# Reshaping a minibinder for a pigeon pea Pol polyprotein

The target comes from the retrovirus-related Pol polyprotein of transposon TNT 1-94 in Cajanus cajan.

Target sequence: MKAHLKPLLLTLMIKGHKVNKVLVNGGVVINILPRTMLKRFGKILVDLKPHNILISDYAGKSSQPEGMILLDVEKGTVKRTTMFIVTPSKANFNVLLGREWIHGVGAVSSNVHQKIFFCNDDEGLEVLDADQKEYEVGMYFADQ

Starting binder, 89 residues: LKFTPKEIAEKLKKKLERKGFKVESVSEYKDENGIVVILIMENKKGNQIIALIDSKYVNLLIIRKEGDKFKVKSIYISAKDFEKALEKD

Here is the predicted structure of the unmutated complex.
Amino acid sequence: MKAHLKPLLLTLMIKGHKVNKVLVNGGVVINILPRTMLKRFGKILVDLKPHNILISDYAGKSSQPEGMILLDVEKGTVKRTTMFIVTPSKANFNVLLGREWIHGVGAVSSNVHQKIFFCNDDEGLEVLDADQKEYEVGMYFADQ
Amino acid sequence: LKFTPKEIAEKLKKKLERKGFKVESVSEYKDENGIVVILIMENKKGNQIIALIDSKYVNLLIIRKEGDKFKVKSIYISAKDFEKALEKD
Repeated sequence: MKAHLKPLLLTLMIKGHKVNKVLVNGGVVINILPRTMLKRFGKILVDLKPHNILISDYAGKSSQPEGMILLDVEKGTVKRTTMFIVTPSKANFNVLLGREWIHGVGAVSSNVHQKIFFCNDDEGLEVLDADQKEYEVGMYFADQ
Repeated sequence: LKFTPKEIAEKLKKKLERKGFKVESVSEYKDENGIVVILIMENKKGNQIIALIDSKYVNLLIIRKEGDKFKVKSIYISAKDFEKALEKD
């Protein structure tokens, strides 16, 4: 049986806006911003830079142009201008931060402890807590 | 819907395992739409499939590594239609 982990969900600041449902996952190589979040940051599709992203049509969804954008991501003392790949349509998360961000800020994430650990500029250890609400159900998936 | 989000994720996982993908993580949380299952799978080439599944929709992110660059394909489909697609294959 594969181990089940609660997702690491945070609330942090992106472009000066408080954003919840920020999924942090070191298994994902890139950072992802659903297209619907652009309006929240005062951005539109023409603000995106070209990127090597395929746009495709599938049953139930039309294709939309996408690209990449840089946004400032802040939590605690950590601040990093972070590259996001913008994907079409709504998603079940507001932002996904992958290995690009995690390694870029020098962090270690722990789904088990629901925390992110990193050294800040003062050589201190800073600990960021995940949002804990509504995650109890994750433990039952493997038993069904 | 015949299947819960967890059951849809399990069926998708098994299909992708047959195609050489391995589970990176499986997790779930509850939001305004109920339970959301997050399935992340990766093959030996470093290609990833990320599935976020709730009772209404499936969001699939297909990430293909090409040298130092990534190609990202996004599929957003109703859970009902996705369930039917899984039953065919």

Nothing here is measured in a lab: every structure and outcome is computed. Residues are the binder's unless marked as the target's.

The binder initially lays its strands across hydrophobic target residues, including P7, L23, V28, V29, I30, I32 and F93, with polar contacts to target K21, K90 and N92. Each round makes replacements in the incumbent, the best design so far.

## Round 1: D31Y, E32G, D54E, K73R

Problem: Is their effect on predicted affinity enhancing, neutral or detrimental?

Solution: Detrimental. D31 and E32, where strand 1 becomes a loop, form salt bridges with target K21, while D54 hydrogen-bonds to target N92 and K73 touches target Y58. The variant cannot be placed reliably, perhaps partly because both of those salt bridges become impossible.

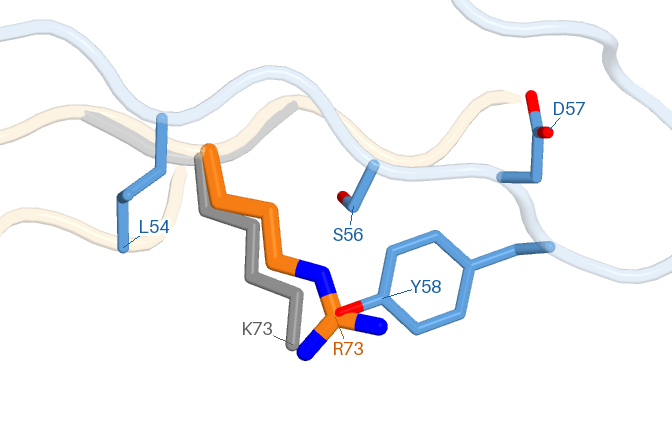
K73R laid onto the incumbent's pose near target L54, D57 and Y58, with the old side chain gray, the new orange and target residues blue. Throughout, dashed lines are the polar contacts of just the one model drawn; the text counts only contacts that most of the models share.

## Round 2: E24D, L52F, N59R, I75L

Problem: Is this set favourable or unfavourable for binding?

Solution: Neither; the prediction is neutral. On strand 3, F52 keeps target F93 but trades target N92 for L23. On strand 4, R59 hydrogen-bonds to target N92 instead of the K90 backbone. D24 stays peripheral and L75 still meets target Y58, so the exchanges may simply balance.

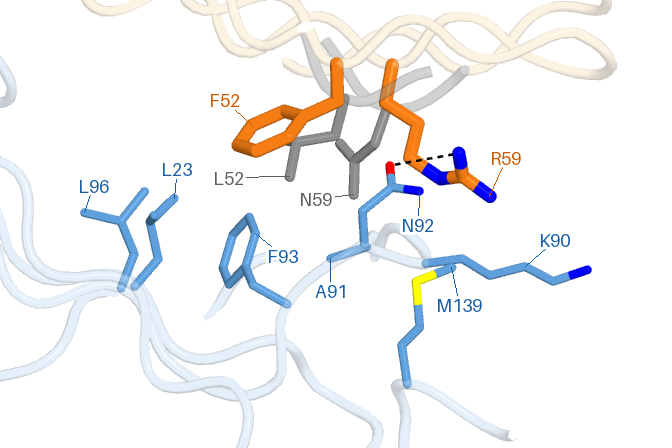
N59R and L52F near target L23, K90, N92 and F93.

## Round 3: V23E, S27V, Q48S, K71M

Problem: Would this variant hurt the binder's grip?

Solution: Yes, predicted binding weakens, leaving no dependable pose. Q48 on strand 3 hydrogen-bonds to the backbone of target G27 and V29, which serine may be too short to reach. Contacts from V23, S27 and K71 to target K2, L5/P7 and L54, respectively, are also at stake.

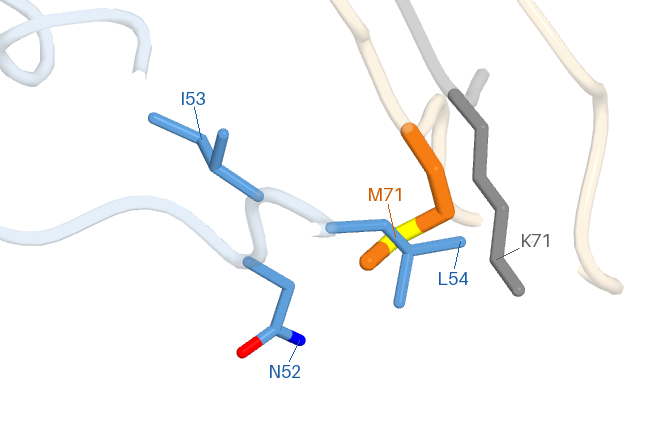
K71M beside target N52, I53 and L54.

## Round 4: E28H, E42I, V72P, K73R

Problem: How would you classify their effect on affinity?

Solution: Detrimental in the prediction, with docking uncertain. E28 and E42 only graze the target, whereas V72 and K73 on strand 5 meet target I85 and Y58. Proline lacks a backbone NH and could disrupt that strand.

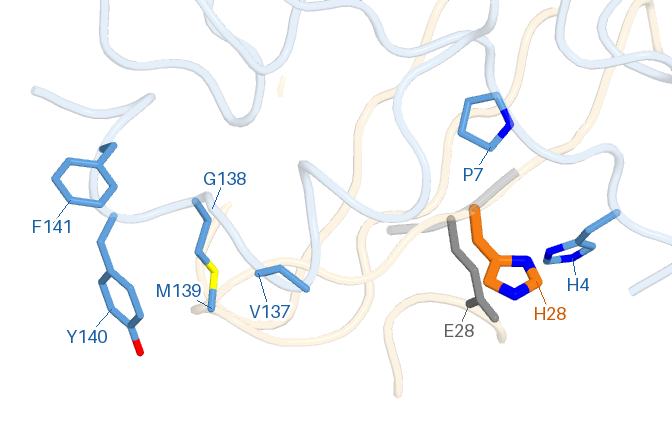
E28H near target H4, P7 and Y140.

## Round 5: E28F, L61T

Problem: Is this pair favourable or unfavourable?

Solution: Neither; predicted binding is similar. The aromatic F28 on strand 1 reaches target V137, G138 and Y140, and K6 also finds target Y140. The smaller T61 on strand 4 keeps target I32 but loses F93, possibly cancelling the gain.

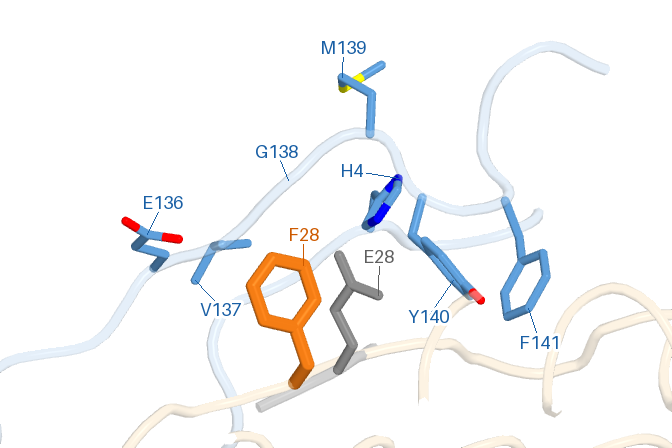
E28F alongside target V137, G138 and Y140.

## Round 6: E17Q, V26Y, D31W, L61T

Problem: Would these replacements loosen the grip?

Solution: Yes, the model predicts weaker binding and settles on no clear arrangement. Helical E17 has no steady partner, and L61T is tolerated in round 5. Suspicion falls on strand 1, where tyrosine may crowd V26's place by target H4 and L5, and tryptophan cannot form D31's salt bridge.

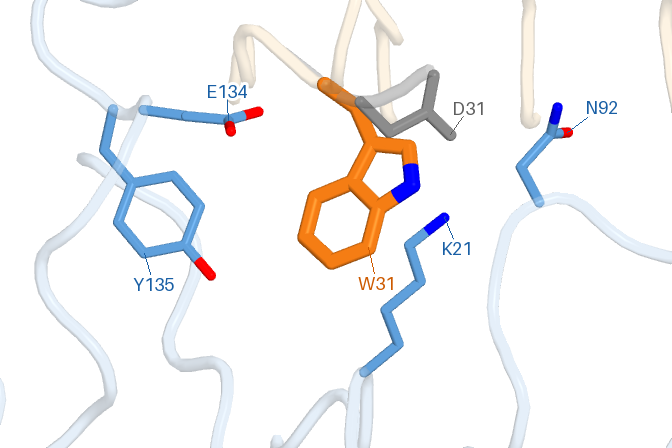
D31W laid onto the incumbent's pose near target K21 and N92.

## Round 7: E17K, S27L, Q48K, L52E

Problem: Is their effect enhancing, neutral or detrimental?

Solution: Detrimental, by prediction, with no trustworthy complex. L52E puts a charge where leucine meets target F93, and Q48K removes the amide that bonds to target G27 and V29. Either could be costly, though neither is separated from E17K or S27L.

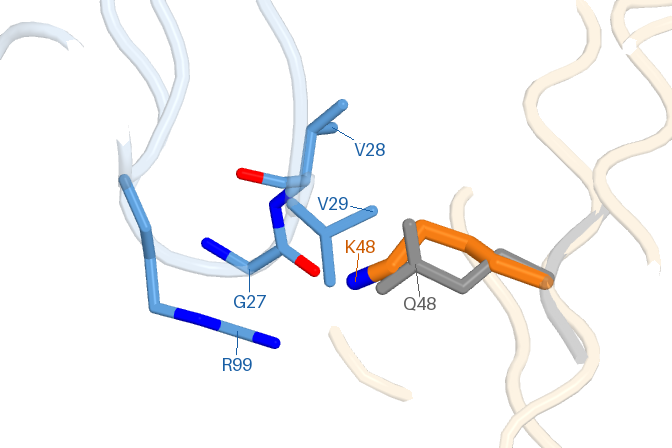
Q48K laid onto the incumbent's pose near target G27, V29 and R99.

## Round 8: V72Q, K73V

Problem: Does this pair favour binding?

Solution: No, it is predicted to be unfavourable, and the pose is unresolved. Polar glutamine may suit target I85 less well than valine does, while valine at 73 may fall short of target Y58.

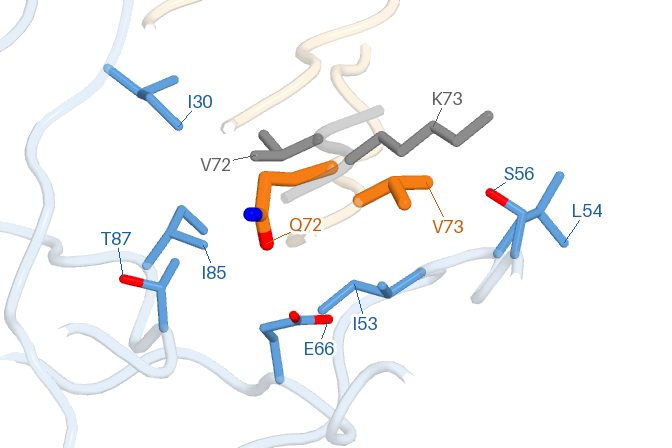
V72Q and K73V near target I53, L54 and I85.

## Round 9: I35R, N59L

Problem: Would this variant hurt the grip?

Solution: Yes, expected binding drops and placement becomes doubtful. Leucine cannot reproduce N59's side-chain hydrogen bonding to the target K90 backbone, whereas round 2's arginine finds another partner. I35 on strand 2 has no steady contact to explain its share.

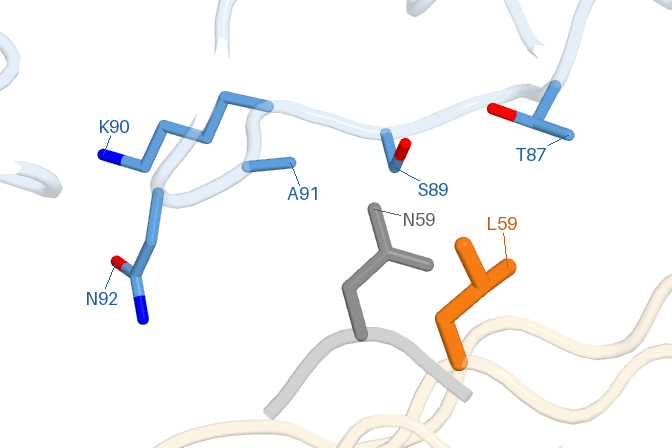
N59L near target S89, K90 and N92.

## Round 10: E24D, V26A

Problem: How would you classify this pair?

Solution: Neutral for predicted affinity, although the pose shifts. A26 touches target M1, giving up target H4 and the backbone bond to target L5. L52 loses target N92, and D24 only brushes target G27. This pairing with the target's N-terminus appears dispensable.

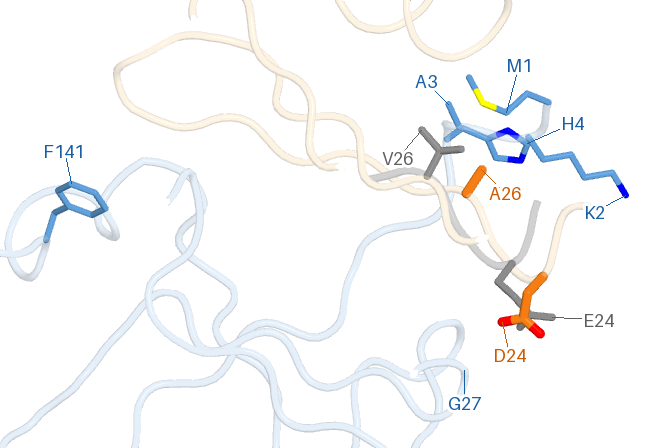
V26A and E24D near target M1, H4 and G27.

## Round 11: A9V, D31N, E32K, F70L

Problem: Is this set favourable or unfavourable?

Solution: Unfavourable in the model, which finds no convincing fit. Neutralising D31 and reversing E32's charge plausibly turns attraction to target K21 into repulsion. F70L also trims the strand 5 side chain against target V29 and I30; helical A9 has no steady contact.

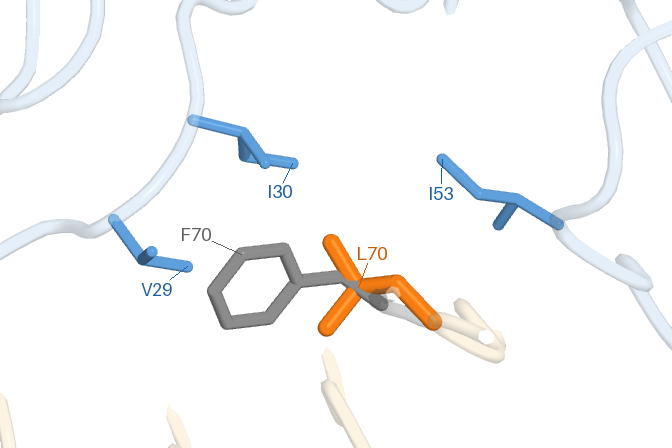
F70L near target V29, I30 and I53.

## Round 12: V37I, I38F, D54P, I63M

Problem: Would these replacements weaken binding?

Solution: Yes, according to the prediction, which leaves the binder's position unsettled. Phenylalanine may overfill I38's strand 2 site against target P7 and L23, and proline removes D54's hydrogen-bonding side chain. I63M alters a contact with target I30; V37 has no regular partner.

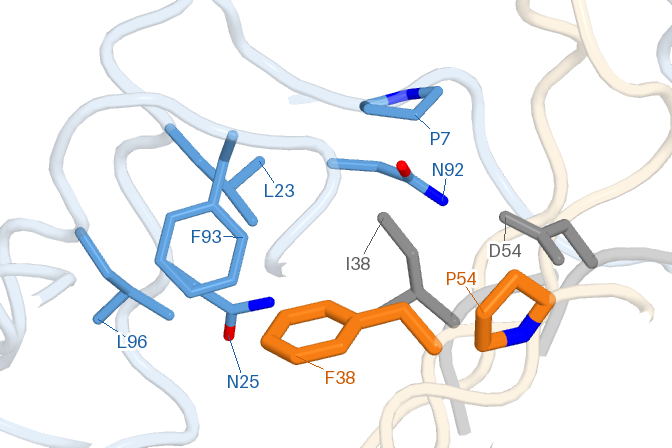
I38F and D54P near target P7, L23 and N92.

## Round 13: S27F, I75K

Problem: Is their effect enhancing, neutral or detrimental?

Solution: Detrimental to computed affinity, with no reliable docking. A rigid ring may be too bulky for S27's place by target L5 and P7, while lysine changes I75's hydrophobic contact with target Y58.

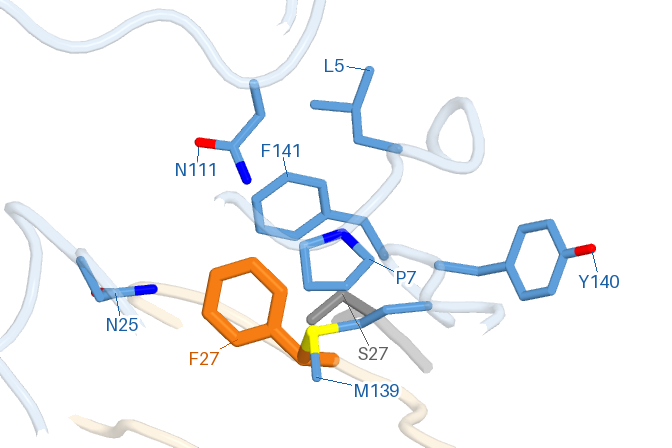
S27F near target L5, P7 and Y140.

## Round 14: V23A, Y29L, V36T, D54E

Problem: Is this set favourable or unfavourable?

Solution: Favourable for predicted binding; all four enter the incumbent, and the pose shifts. On strand 1, L29 keeps tyrosine's contacts with target P7 and L9, still bonds to target N92, and adds target F93. On strand 2, T36, shaped like valine but bearing a hydroxyl, gains a hydrogen bond to the target N92 backbone. The longer E54 leaves target N92 to bond with target S89 and the K90 and A91 backbone. A23 leaves target K2 and grazes target D143.

G34 also bonds to target N92 and S25 to target N25, while V26 loses its bond to target L5, and S27 and I38 lose target P7. The richer polar network may explain the gain, but no replacement earns sole credit; D54E also appears in round 1.

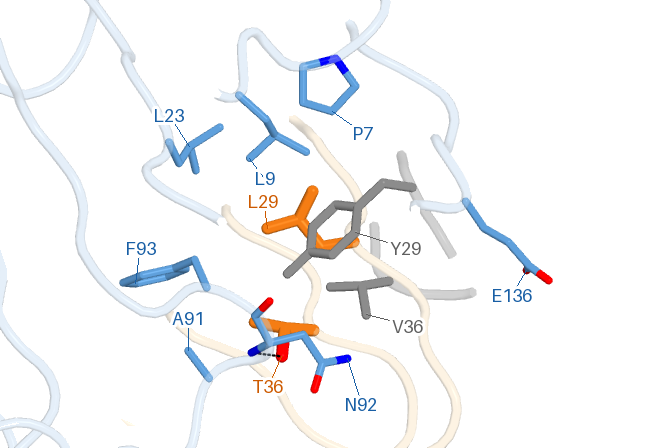
Y29L and V36T near target P7, L9, N92 and F93.

## Round 15: E24K, Y76Q

Problem: Would this pair hurt the grip?

Solution: No, predicted binding improves, and both are kept. K24 trades a hydrogen bond to target Q144 for contact with target G27, and its charge may suit nearby target D143. Q76 on strand 5 keeps target P88 but loses S89. Elsewhere, L29 exchanges target P7 for V137, among other small shifts. These contacts alone do not clearly explain the gain.

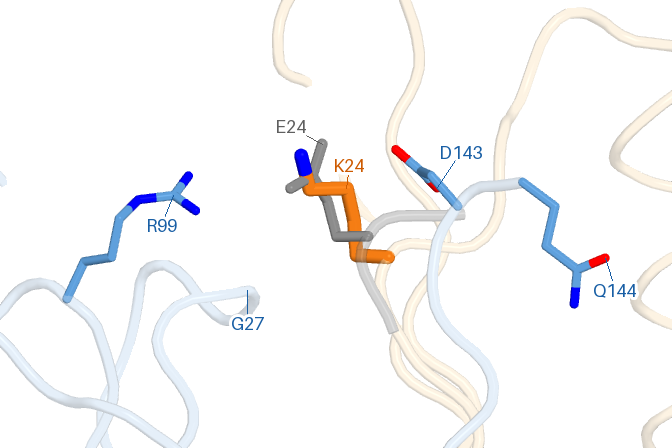
E24K near target G27, D143 and Q144.

## Round 16: S27I, F70L

Problem: How would you classify their effect?

Solution: Enhancing, by prediction; both join the incumbent. S27 only skims target M139 and Y140, and F70 by now has no steady contact. I27 reaches target P7 and L70 meets target V29, plausibly adding hydrophobic burial. L52 gains target T87, while E28 loses a contact with target G138. F70L and hydrophobic residues at 27 appear in earlier setbacks, so companions or the shifted pose probably matter.

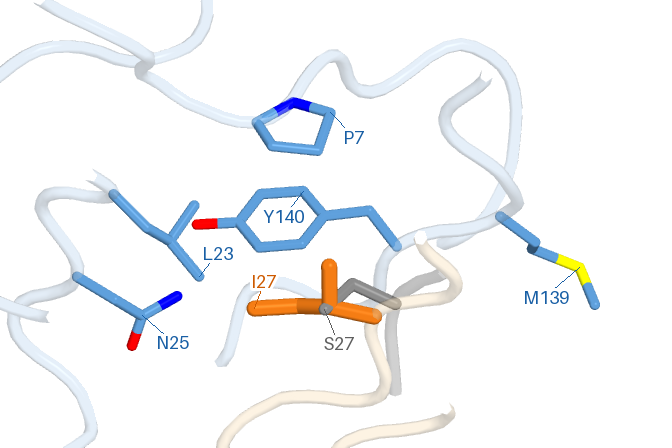
S27I near target P7, L23 and M139.

## Round 17: L29H, K30Y, E42R, I63S

Problem: Is this set favourable or unfavourable?

Solution: Strongly unfavourable in the prediction, with no credible pose. E42 on strand 2 now forms a salt bridge with target R99, which arginine would likely repel. Histidine and serine put polar groups where L29 meets target F93 and V137 and I63 meets target V29 and I30. K30Y alters a residue paired through its backbone with target E136.

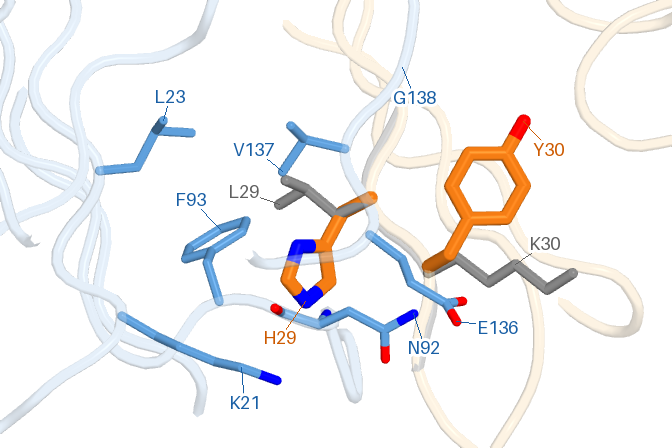
L29H and K30Y laid onto the incumbent's pose near target F93, E136 and V137.

## The resulting design

The best design is round 16's, carrying V23A, E24K, S27I, Y29L, V36T, D54E, F70L and Y76Q. Its interface is confidently modelled, and its predicted binding is far better than the start's.

Final sequence: LKFTPKEIAEKLKKKLERKGFKAKSVIELKDENGITVILIMENKKGNQIIALIESKYVNLLIIRKEGDKLKVKSIQISAKDFEKALEKD

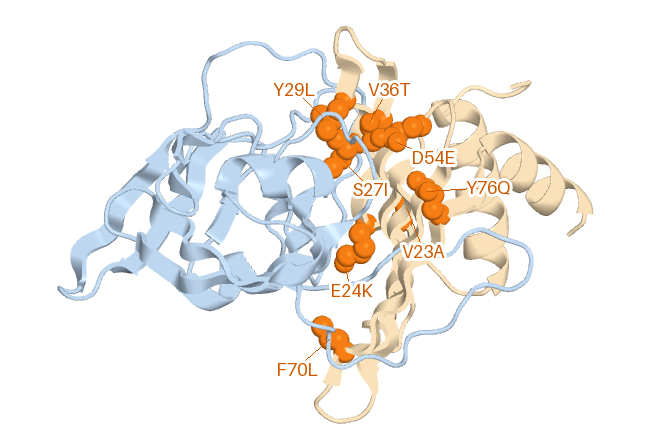
The final complex, with the target pale blue, the binder pale orange and side chains that differ from the start as orange spheres.

## What this target wants

The predictions favour a hydrophobic sheet face: I27 against target P7; L29, I38 and L52 around target F93; and I40, I50, L61, I63, L70 and V72 over target V28, V29, I30, I32 and I85.

They also favour polar partners for exposed backbone: T36 at target N92, E54 along target S89 to A91, and Q48 at target G27 and V29. Strand 1 pairs with the target's tail through the backbones of E28 and K30. Complementary charges complete the modelled interface, with K24, D31, E42 and D81 facing target D143, K21, R99 and K61, respectively.

Since replacements always come in groups, the cautions are inferences: avoid removing the acids near target K21, placing a positive charge opposite target R99, putting charged or polar groups into the central hydrophobic contacts, and introducing proline at 54 or 72.